# Tuning a helical minibinder against a Streptomyces DUF1048 protein

The starting design is an 87-residue, three-helix minibinder that lies across a largely helical DUF1048 domain-containing protein from Streptomyces.

Target: MSIQDIIEGKKQWRAHAARVKALPPDYRIVYQEVQKYLFKVGPISLPDGPLLPGIVDFFDGGVAGGKGVVELIGTDIAAFCDDLVKDSPTYADIYQASINAEPGTDEK

Starting design: SAKELQRKIDKKAIKELEKLYKKVVKPVRKYIKEGGEENLNYGNLVLNQLEKEIFLRTNKQSAKVKRQALKLFDKIDDIKAEIEKLQ

Predicted starting complex, target first:
Amino acid sequence: MSIQDIIEGKKQWRAHAARVKALPPDYRIVYQEVQKYLFKVGPISLPDGPLLPGIVDFFDGGVAGGKGVVELIGTDIAAFCDDLVKDSPTYADIYQASINAEPGTDEK
Amino acid sequence: SAKELQRKIDKKAIKELEKLYKKVVKPVRKYIKEGGEENLNYGNLVLNQLEKEIFLRTNKQSAKVKRQALKLFDKIDDIKAEIEKLQ
């Protein structure tokens, strides 16, 4: 990761933010709460593409299907987010589990 | 010896991680200083990307290198906490 990658990545971030702004208001509010939650959790080891664009893709499907956001994900945003991450450990979780499984190797 | 070689490999890997961390955190600190939702949220995204890159560089390295990665993850979490307080 270079400084140029960070500068160029901001363009993709603006494009992503524009997709979020194009959502109906109920979806935008929920997306922002989901994004806050996921930033707090940290990066998870998903095998499939980027998580945040994937959530917008999922919401777009709900919009196209004529659903309100509550109909799509329910009333409990935290439960939705917990389900998103429950099977995908963060990279920190992976290392902590690896180190804990080999006790005593650190003490030398 | 093999232990001395491993120690040298670990030392170099840790030095490169610290170099990467400093290089990426510098623009993140700039985004935090400038503020605004776009900059603060992008700062969080870049910190997540940094954590992923640290993982990818270290997943086949020794436990000593992985412990350094965990220390950097803790420091990244502290920066994320600073961002959260501004939102």

Binder helix 1 and the start of helix 2 cover target M1, I6, K10 and W13, with binder Y42 reaching along this stretch. Helix 2 then crosses target F39, and its far end joins helix 3 around target Y95.

All structures and effects here are computed by structure prediction, and no binding was measured. Each candidate is built from and compared with the incumbent, the best design so far. Mutations and unlabelled residues belong to the binder.

## Candidate 1

Y42->F/N44->D/R67->A is expected to reduce affinity. F42 keeps the ring packing, but without a hydroxyl it cannot hydrogen-bond to the backbone of target I6 and K10. A67 gives up the salt bridge to target D106 and only grazes target I99, while D44 still rests on target F39. Either lost polar interaction could explain the decline.

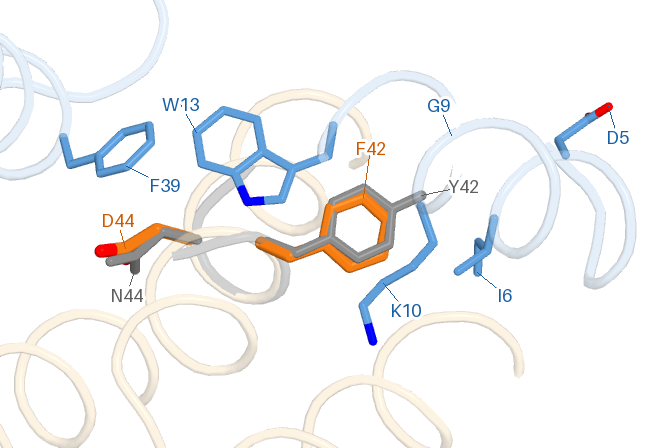
Y42->F/N44->D near target I6, K10, W13 and F39, with old side chains gray, new ones orange and target residues blue. Throughout, dashed lines are the polar contacts of just the one model drawn; only those that persist from model to model count as bonds in the text.

## Candidate 2

Q49->N/F55->H/E84->Q is predicted to be deleterious. H55 adds a hydrogen bond to target Y95 but no longer reaches target I94, and T58 loses its backbone bond to target Y95. Neutral Q84 forfeits the salt bridge to target K40, while N49 stays on target M1. The new bond apparently does not repay these losses.

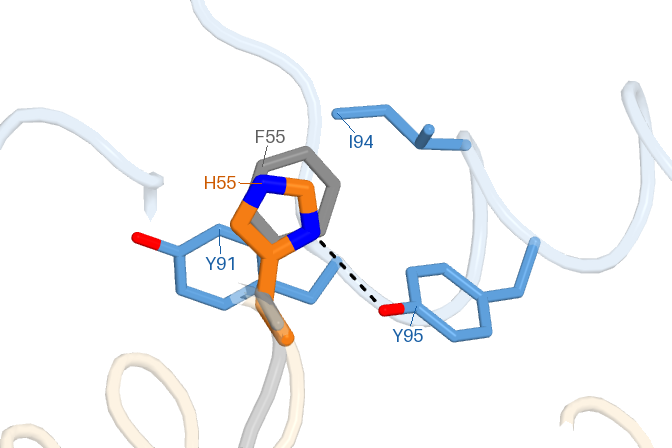
F55->H beside target Y91, I94 and Y95.

## Candidate 3

E38->K/F55->R is predicted to be severely damaging. No reliable complex emerges, so only the old contacts offer clues. E38 pairs with target R14, which lysine would tend to repel. F55 lies against target Y91, I94 and Y95, a greasy surface that probably suits a charged side chain poorly.

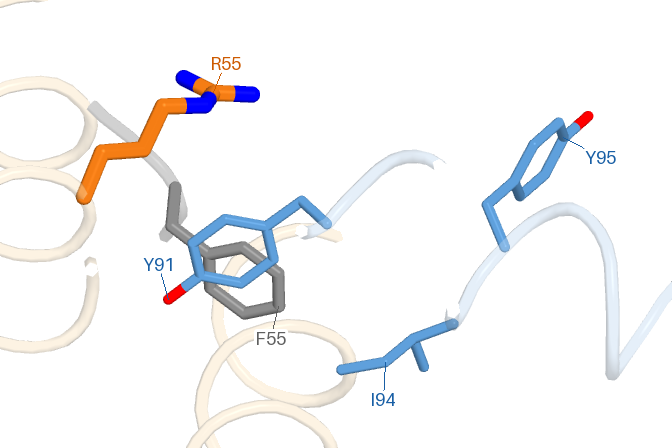
F55->R beside target Y91, I94 and Y95.

## Candidate 4

E38->I/E53->D is expected to enhance affinity, and it becomes the incumbent. I38 trades the salt bridge to target R14 for glancing contact with target W13, R14 and A17. The shorter D53 keeps the hydrogen bond to the backbone of target M1, with less packing. These contacts do not explain the gain, but they show that the salt bridge is dispensable.

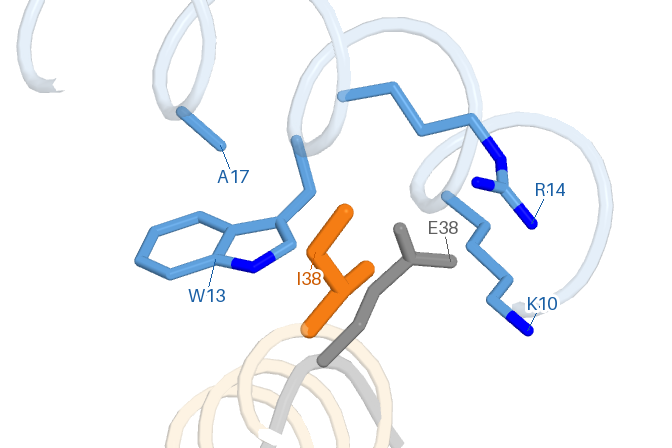
E38->I near target K10, W13, R14 and A17.

## Candidate 5

For N39->R/N41->M/K66->F, the prediction is strongly deleterious, and the binder's placement becomes uncertain. In the incumbent, N39 hydrogen-bonds to target K10, N41 sits against target W13 and F39, and K66 leans on target Y95. Arginine beside a target lysine is a plausible source of repulsion, although the other bulky replacements may also fit badly.

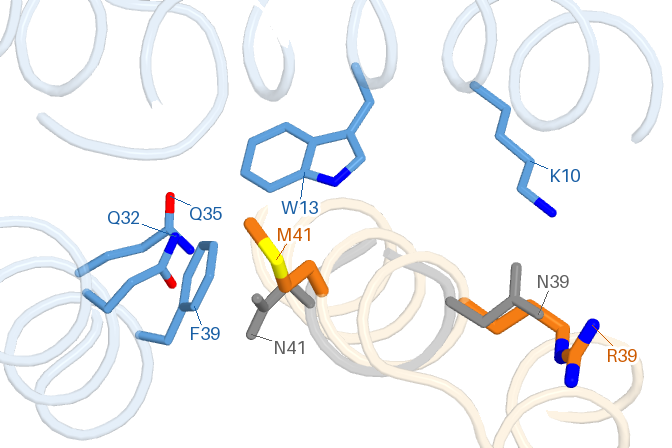
N41->M/N39->R, overlaid on the earlier design's pose, near target K10, W13 and F39.

## Candidate 6

Y42->L/E51->Y/L70->H is expected to reduce affinity sharply, leaving no trustworthy binding mode. Leucine lacks both the flat ring and the hydroxyl that Y42 uses along target I6, G9, K10 and W13. Histidine brings polarity to where L70 covers target A92 and Y95. E51 hardly meets target Y91, so the effect of its replacement is harder to judge.

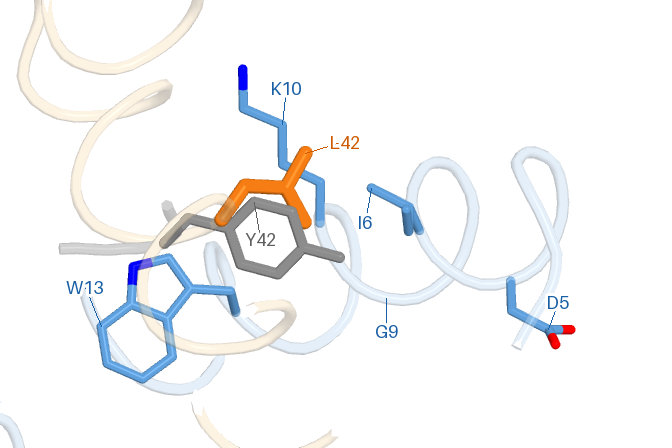
Y42->L, overlaid on the earlier design's pose, beside target I6, G9, K10 and W13.

## Candidate 7

N39->D/N44->A/A63->N is predicted to be beneficial, and all three mutations are carried forward. D39 replaces a hydrogen bond to target K10 with salt bridges to target K10 and R14, complementing their positive charge. A44 maintains contact with target F39 using only a methyl group. N63 settles on target I99, which alanine only brushed, and hydrogen-bonds to the backbone of target E102.

These gains seem to outweigh the loss of the K23 bond to target M1, and of packing by Y31 on target I6 and N41 on target F39.

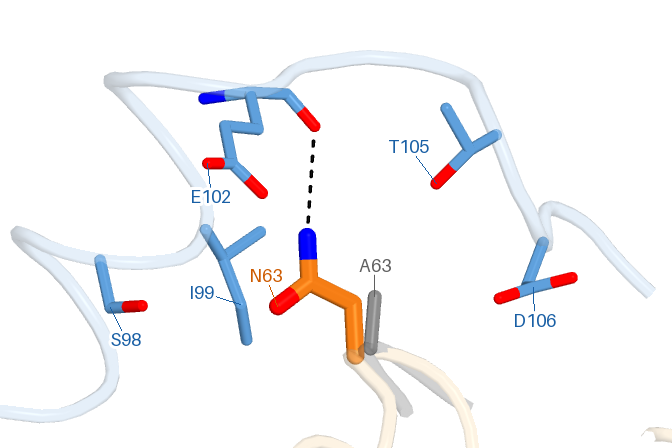
A63->N near target I99, E102 and D106.

## Candidate 8

N41->V/Y42->L/F55->I is predicted to be highly damaging, and the binder finds no dependable position. The mutations remove the aromatic rings from two separate patches, one around target I6 and W13 and the other around target Y95. Branched aliphatic side chains probably cannot cover the same surfaces, though V41 may also disturb the contact with target W13.

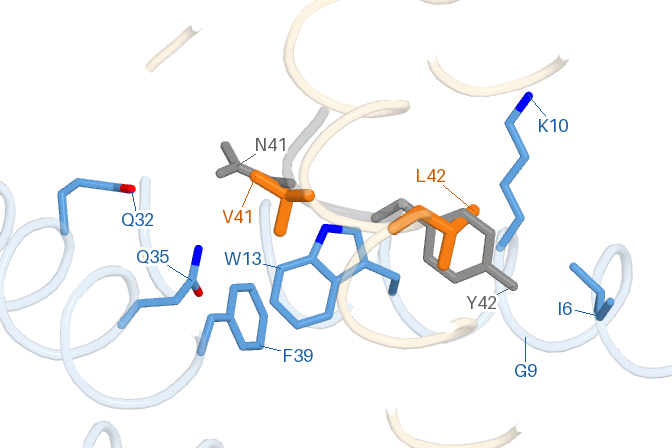
Y42->L/N41->V near target I6, K10, W13 and F39.

## Candidate 9

The prediction for I14->K/P27->V/K64->N is advantageous, making it the new incumbent. Whereas proline scarcely reaches target I3, V27 nestles against target I3 and I6, and Y31 regains its contact with target I6. Valine suits these hydrophobic neighbours and restores a backbone NH to helix 1. Position 14 has no persistent target contact and N64 only skims target D106, so V27 is the likeliest contributor.

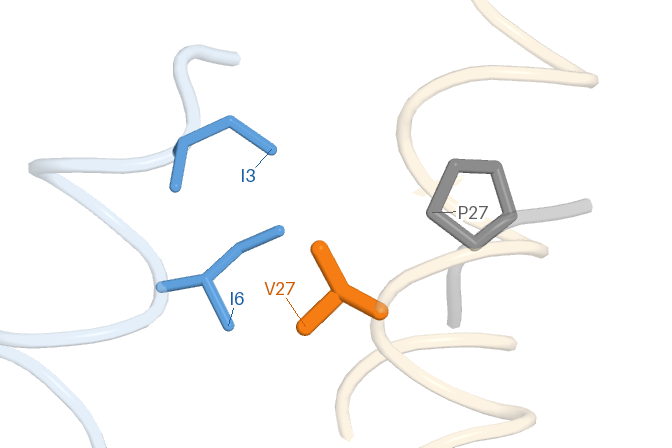
P27->V beside target I3 and I6.

## Candidate 10

A44->M/R67->K/F73->H is expected to reduce affinity substantially. K67 retains target I99 but loses the salt bridge to target D106. H73 touches only target Y95, whereas phenylalanine also covers target Y91 and A92. The backbone bonds from T58 and N59 to target Y95 disappear and one from I54 appears, suggesting a shift around that ring. M44 remains on target F39.

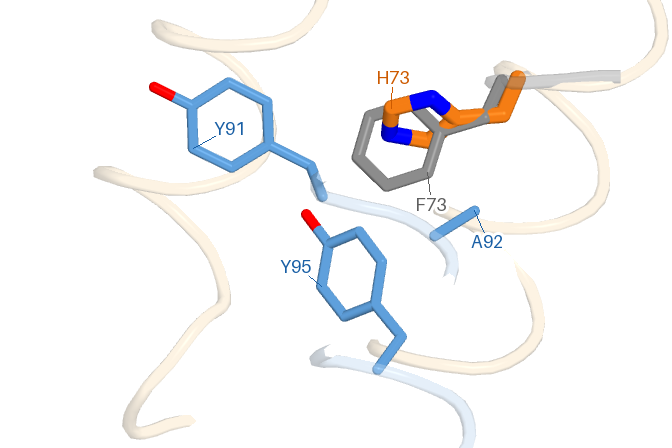
F73->H beside target Y91, A92 and Y95.

## Candidate 11

A44->E/N59->S/L70->R is predicted to be deleterious. R70 hydrogen-bonds to target Q96 but abandons leucine's packing on target A92 and Y95. S59 keeps its backbone bond to target Y95 while losing its packing there, and E44 places a charge against target F39. Thinner coverage of target Y95 is a likely cost.

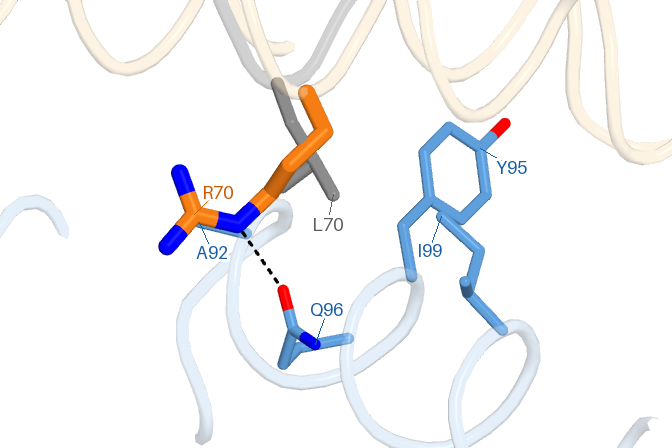
L70->R near target A92, Y95 and Q96.

## Candidate 12

A large reduction in affinity is expected for V27->P/N48->T. Restoring proline removes the packing on target I3 and I6, and nearby K23 and V24 lose target contacts too. T48 touches target L46 and P47 but lacks the hydrogen bond that N48 makes to the backbone of target F39. New contacts elsewhere, such as N63 with target S98, do not appear to compensate.

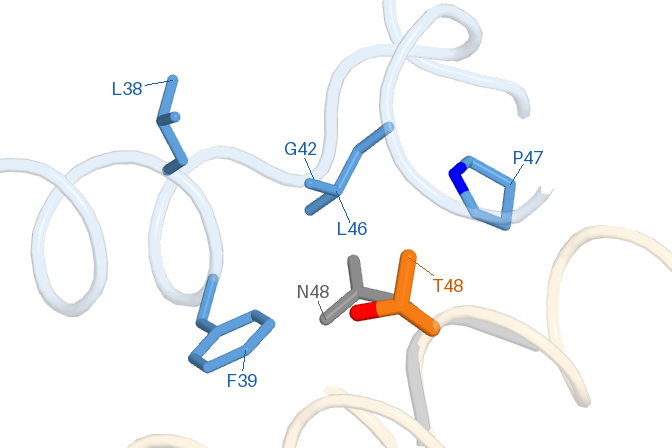
N48->T near target F39, L46 and P47.

## Candidate 13

V27->Y/K80->R is predicted to be very damaging. Y27 still touches target I3 and I6, but Y31 loses target I6, perhaps displaced by the larger ring. R80 keeps the hydrogen bond to the backbone of target F39 without lysine's packing. N48 also loses its bond to that backbone, and Q87 leaves target K36. Extra bulk at either site may unsettle its neighbours.

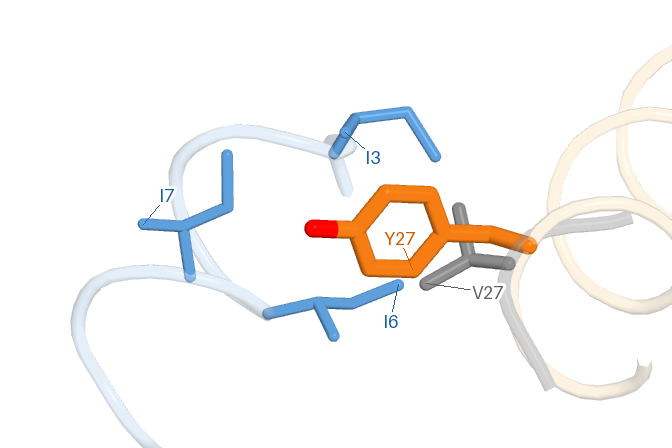
V27->Y beside target I3, I6 and I7.

## Candidate 14

E51->D/A69->S is expected to reduce affinity markedly. Locally little changes: D51 moves against target Y91, and S69 stays on target Y95. Farther away, V27 loses target I6, and N48 loses both its bond to target F39 and its packing on target L46. Polar groups pressed against aromatic rings may shift the binder, but the local contacts do not account for so large an effect.

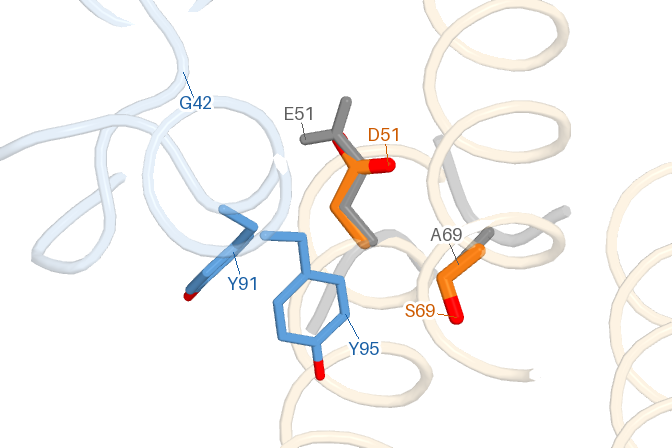
E51->D/A69->S near target G42, Y91 and Y95.

## Candidate 15

Y42->Q/A44->M/N63->Y is predicted to be strongly deleterious, with no convincing docked arrangement. Glutamine can form hydrogen bonds but has no ring to lay along target G9 and W13. M44 adds bulk beside target F39, as does Y63 beside target I99 and D106. Losing Y42 is a reasonable suspect, since every candidate replacing it so far ranks below its incumbent.

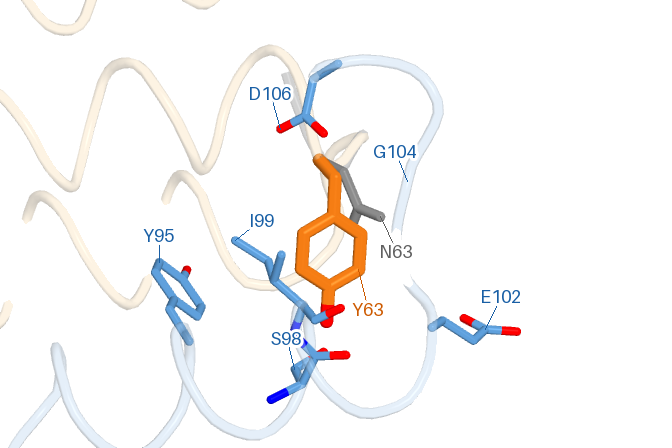
N63->Y, overlaid on the earlier design's pose, near target I99, E102 and D106.

## Candidate 16

A44->N/D53->E/N64->K restores three starting residues and is predicted to be damaging. E53 touches target M1 but misses the backbone hydrogen bond made by D53. N44 stays on target F39, and K64 has no lasting partner. Although E84 regains its salt bridge to target K40, V27 loses target I6 and Q49 loses target M1, suggesting a looser grip on the target's N-terminus.

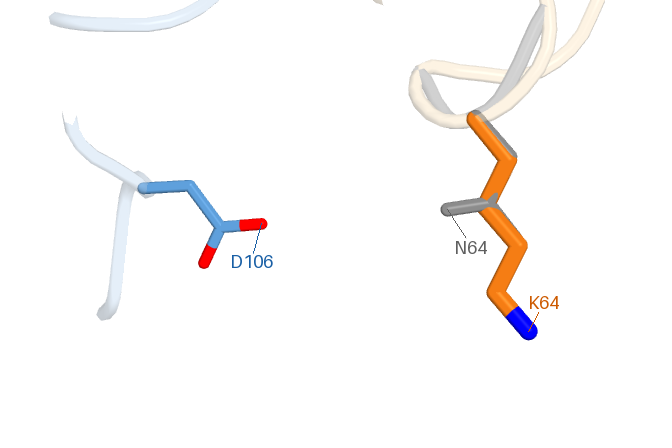
N64->K near target D106.

## Candidate 17

L45->F/F55->V is expected to reduce affinity. F45 keeps target W13 and F39 and extends to target P47 and L52, but the smaller V55 loses target I94. F73 also slips off target Y95, while N48 and K80 lose interactions with target F39. Added contact at one site apparently fails to offset weaker packing elsewhere.

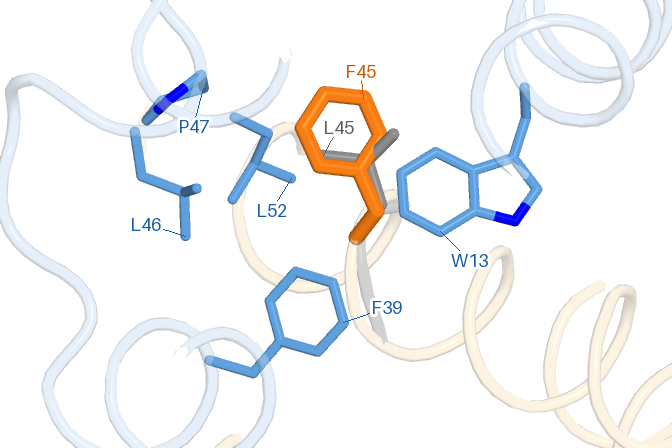
L45->F beside target W13, F39, P47 and L52.

## The resulting design

Candidate 9 is the best overall. Its interface is modelled with confidence, and it is predicted to be far more favorable than the start. It carries I14->K/P27->V/E38->I/N39->D/N44->A/E53->D/A63->N/K64->N.

Final sequence: SAKELQRKIDKKAKKELEKLYKKVVKVVRKYIKEGGEIDLNYGALVLNQLEKDIFLRTNKQSNNVKRQALKLFDKIDDIKAEIEKLQ

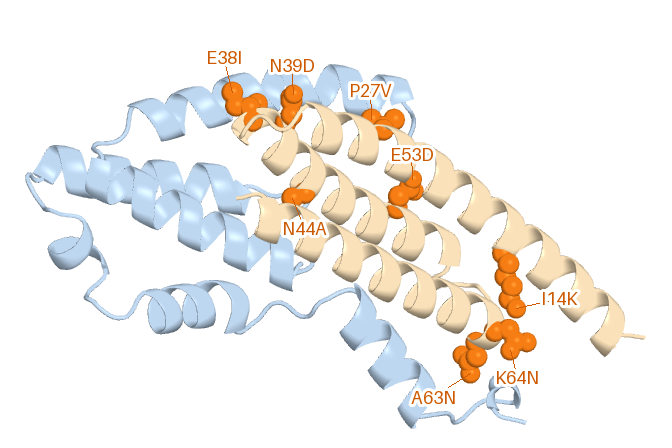
The whole final complex, with the target pale blue, the binder pale orange and side chains that differ from the start as orange spheres.

## What the predictions favor

Because the mutations come in groups, these preferences are inferences. At the target's N-terminal helix, the predictions favor Y42, whose ring packs from target I6 to W13 while its hydroxyl bonds to the backbone. They also favor compact, hydrophobic V27 on target I3 and I6, acidic D39 opposite target K10, nonpolar I38 near target A17, and short D53 at the backbone of target M1.

Around target F39, they favor small A44 and aliphatic L45, with N48 and K80 bonding to its backbone. Around target Y95, they favor a hydrophobic enclosure of F55, A69, L70 and F73, backed by hydrogen bonds from T58 and N59. Beyond it, N63 and R67 cover target I99, and R67 pairs with target D106.

The changes to avoid are replacing Y42 or F55, placing positive charge near target K10 and R14, putting proline or a large ring at position 27, enlarging A44, and making the enclosure around target Y95 more polar.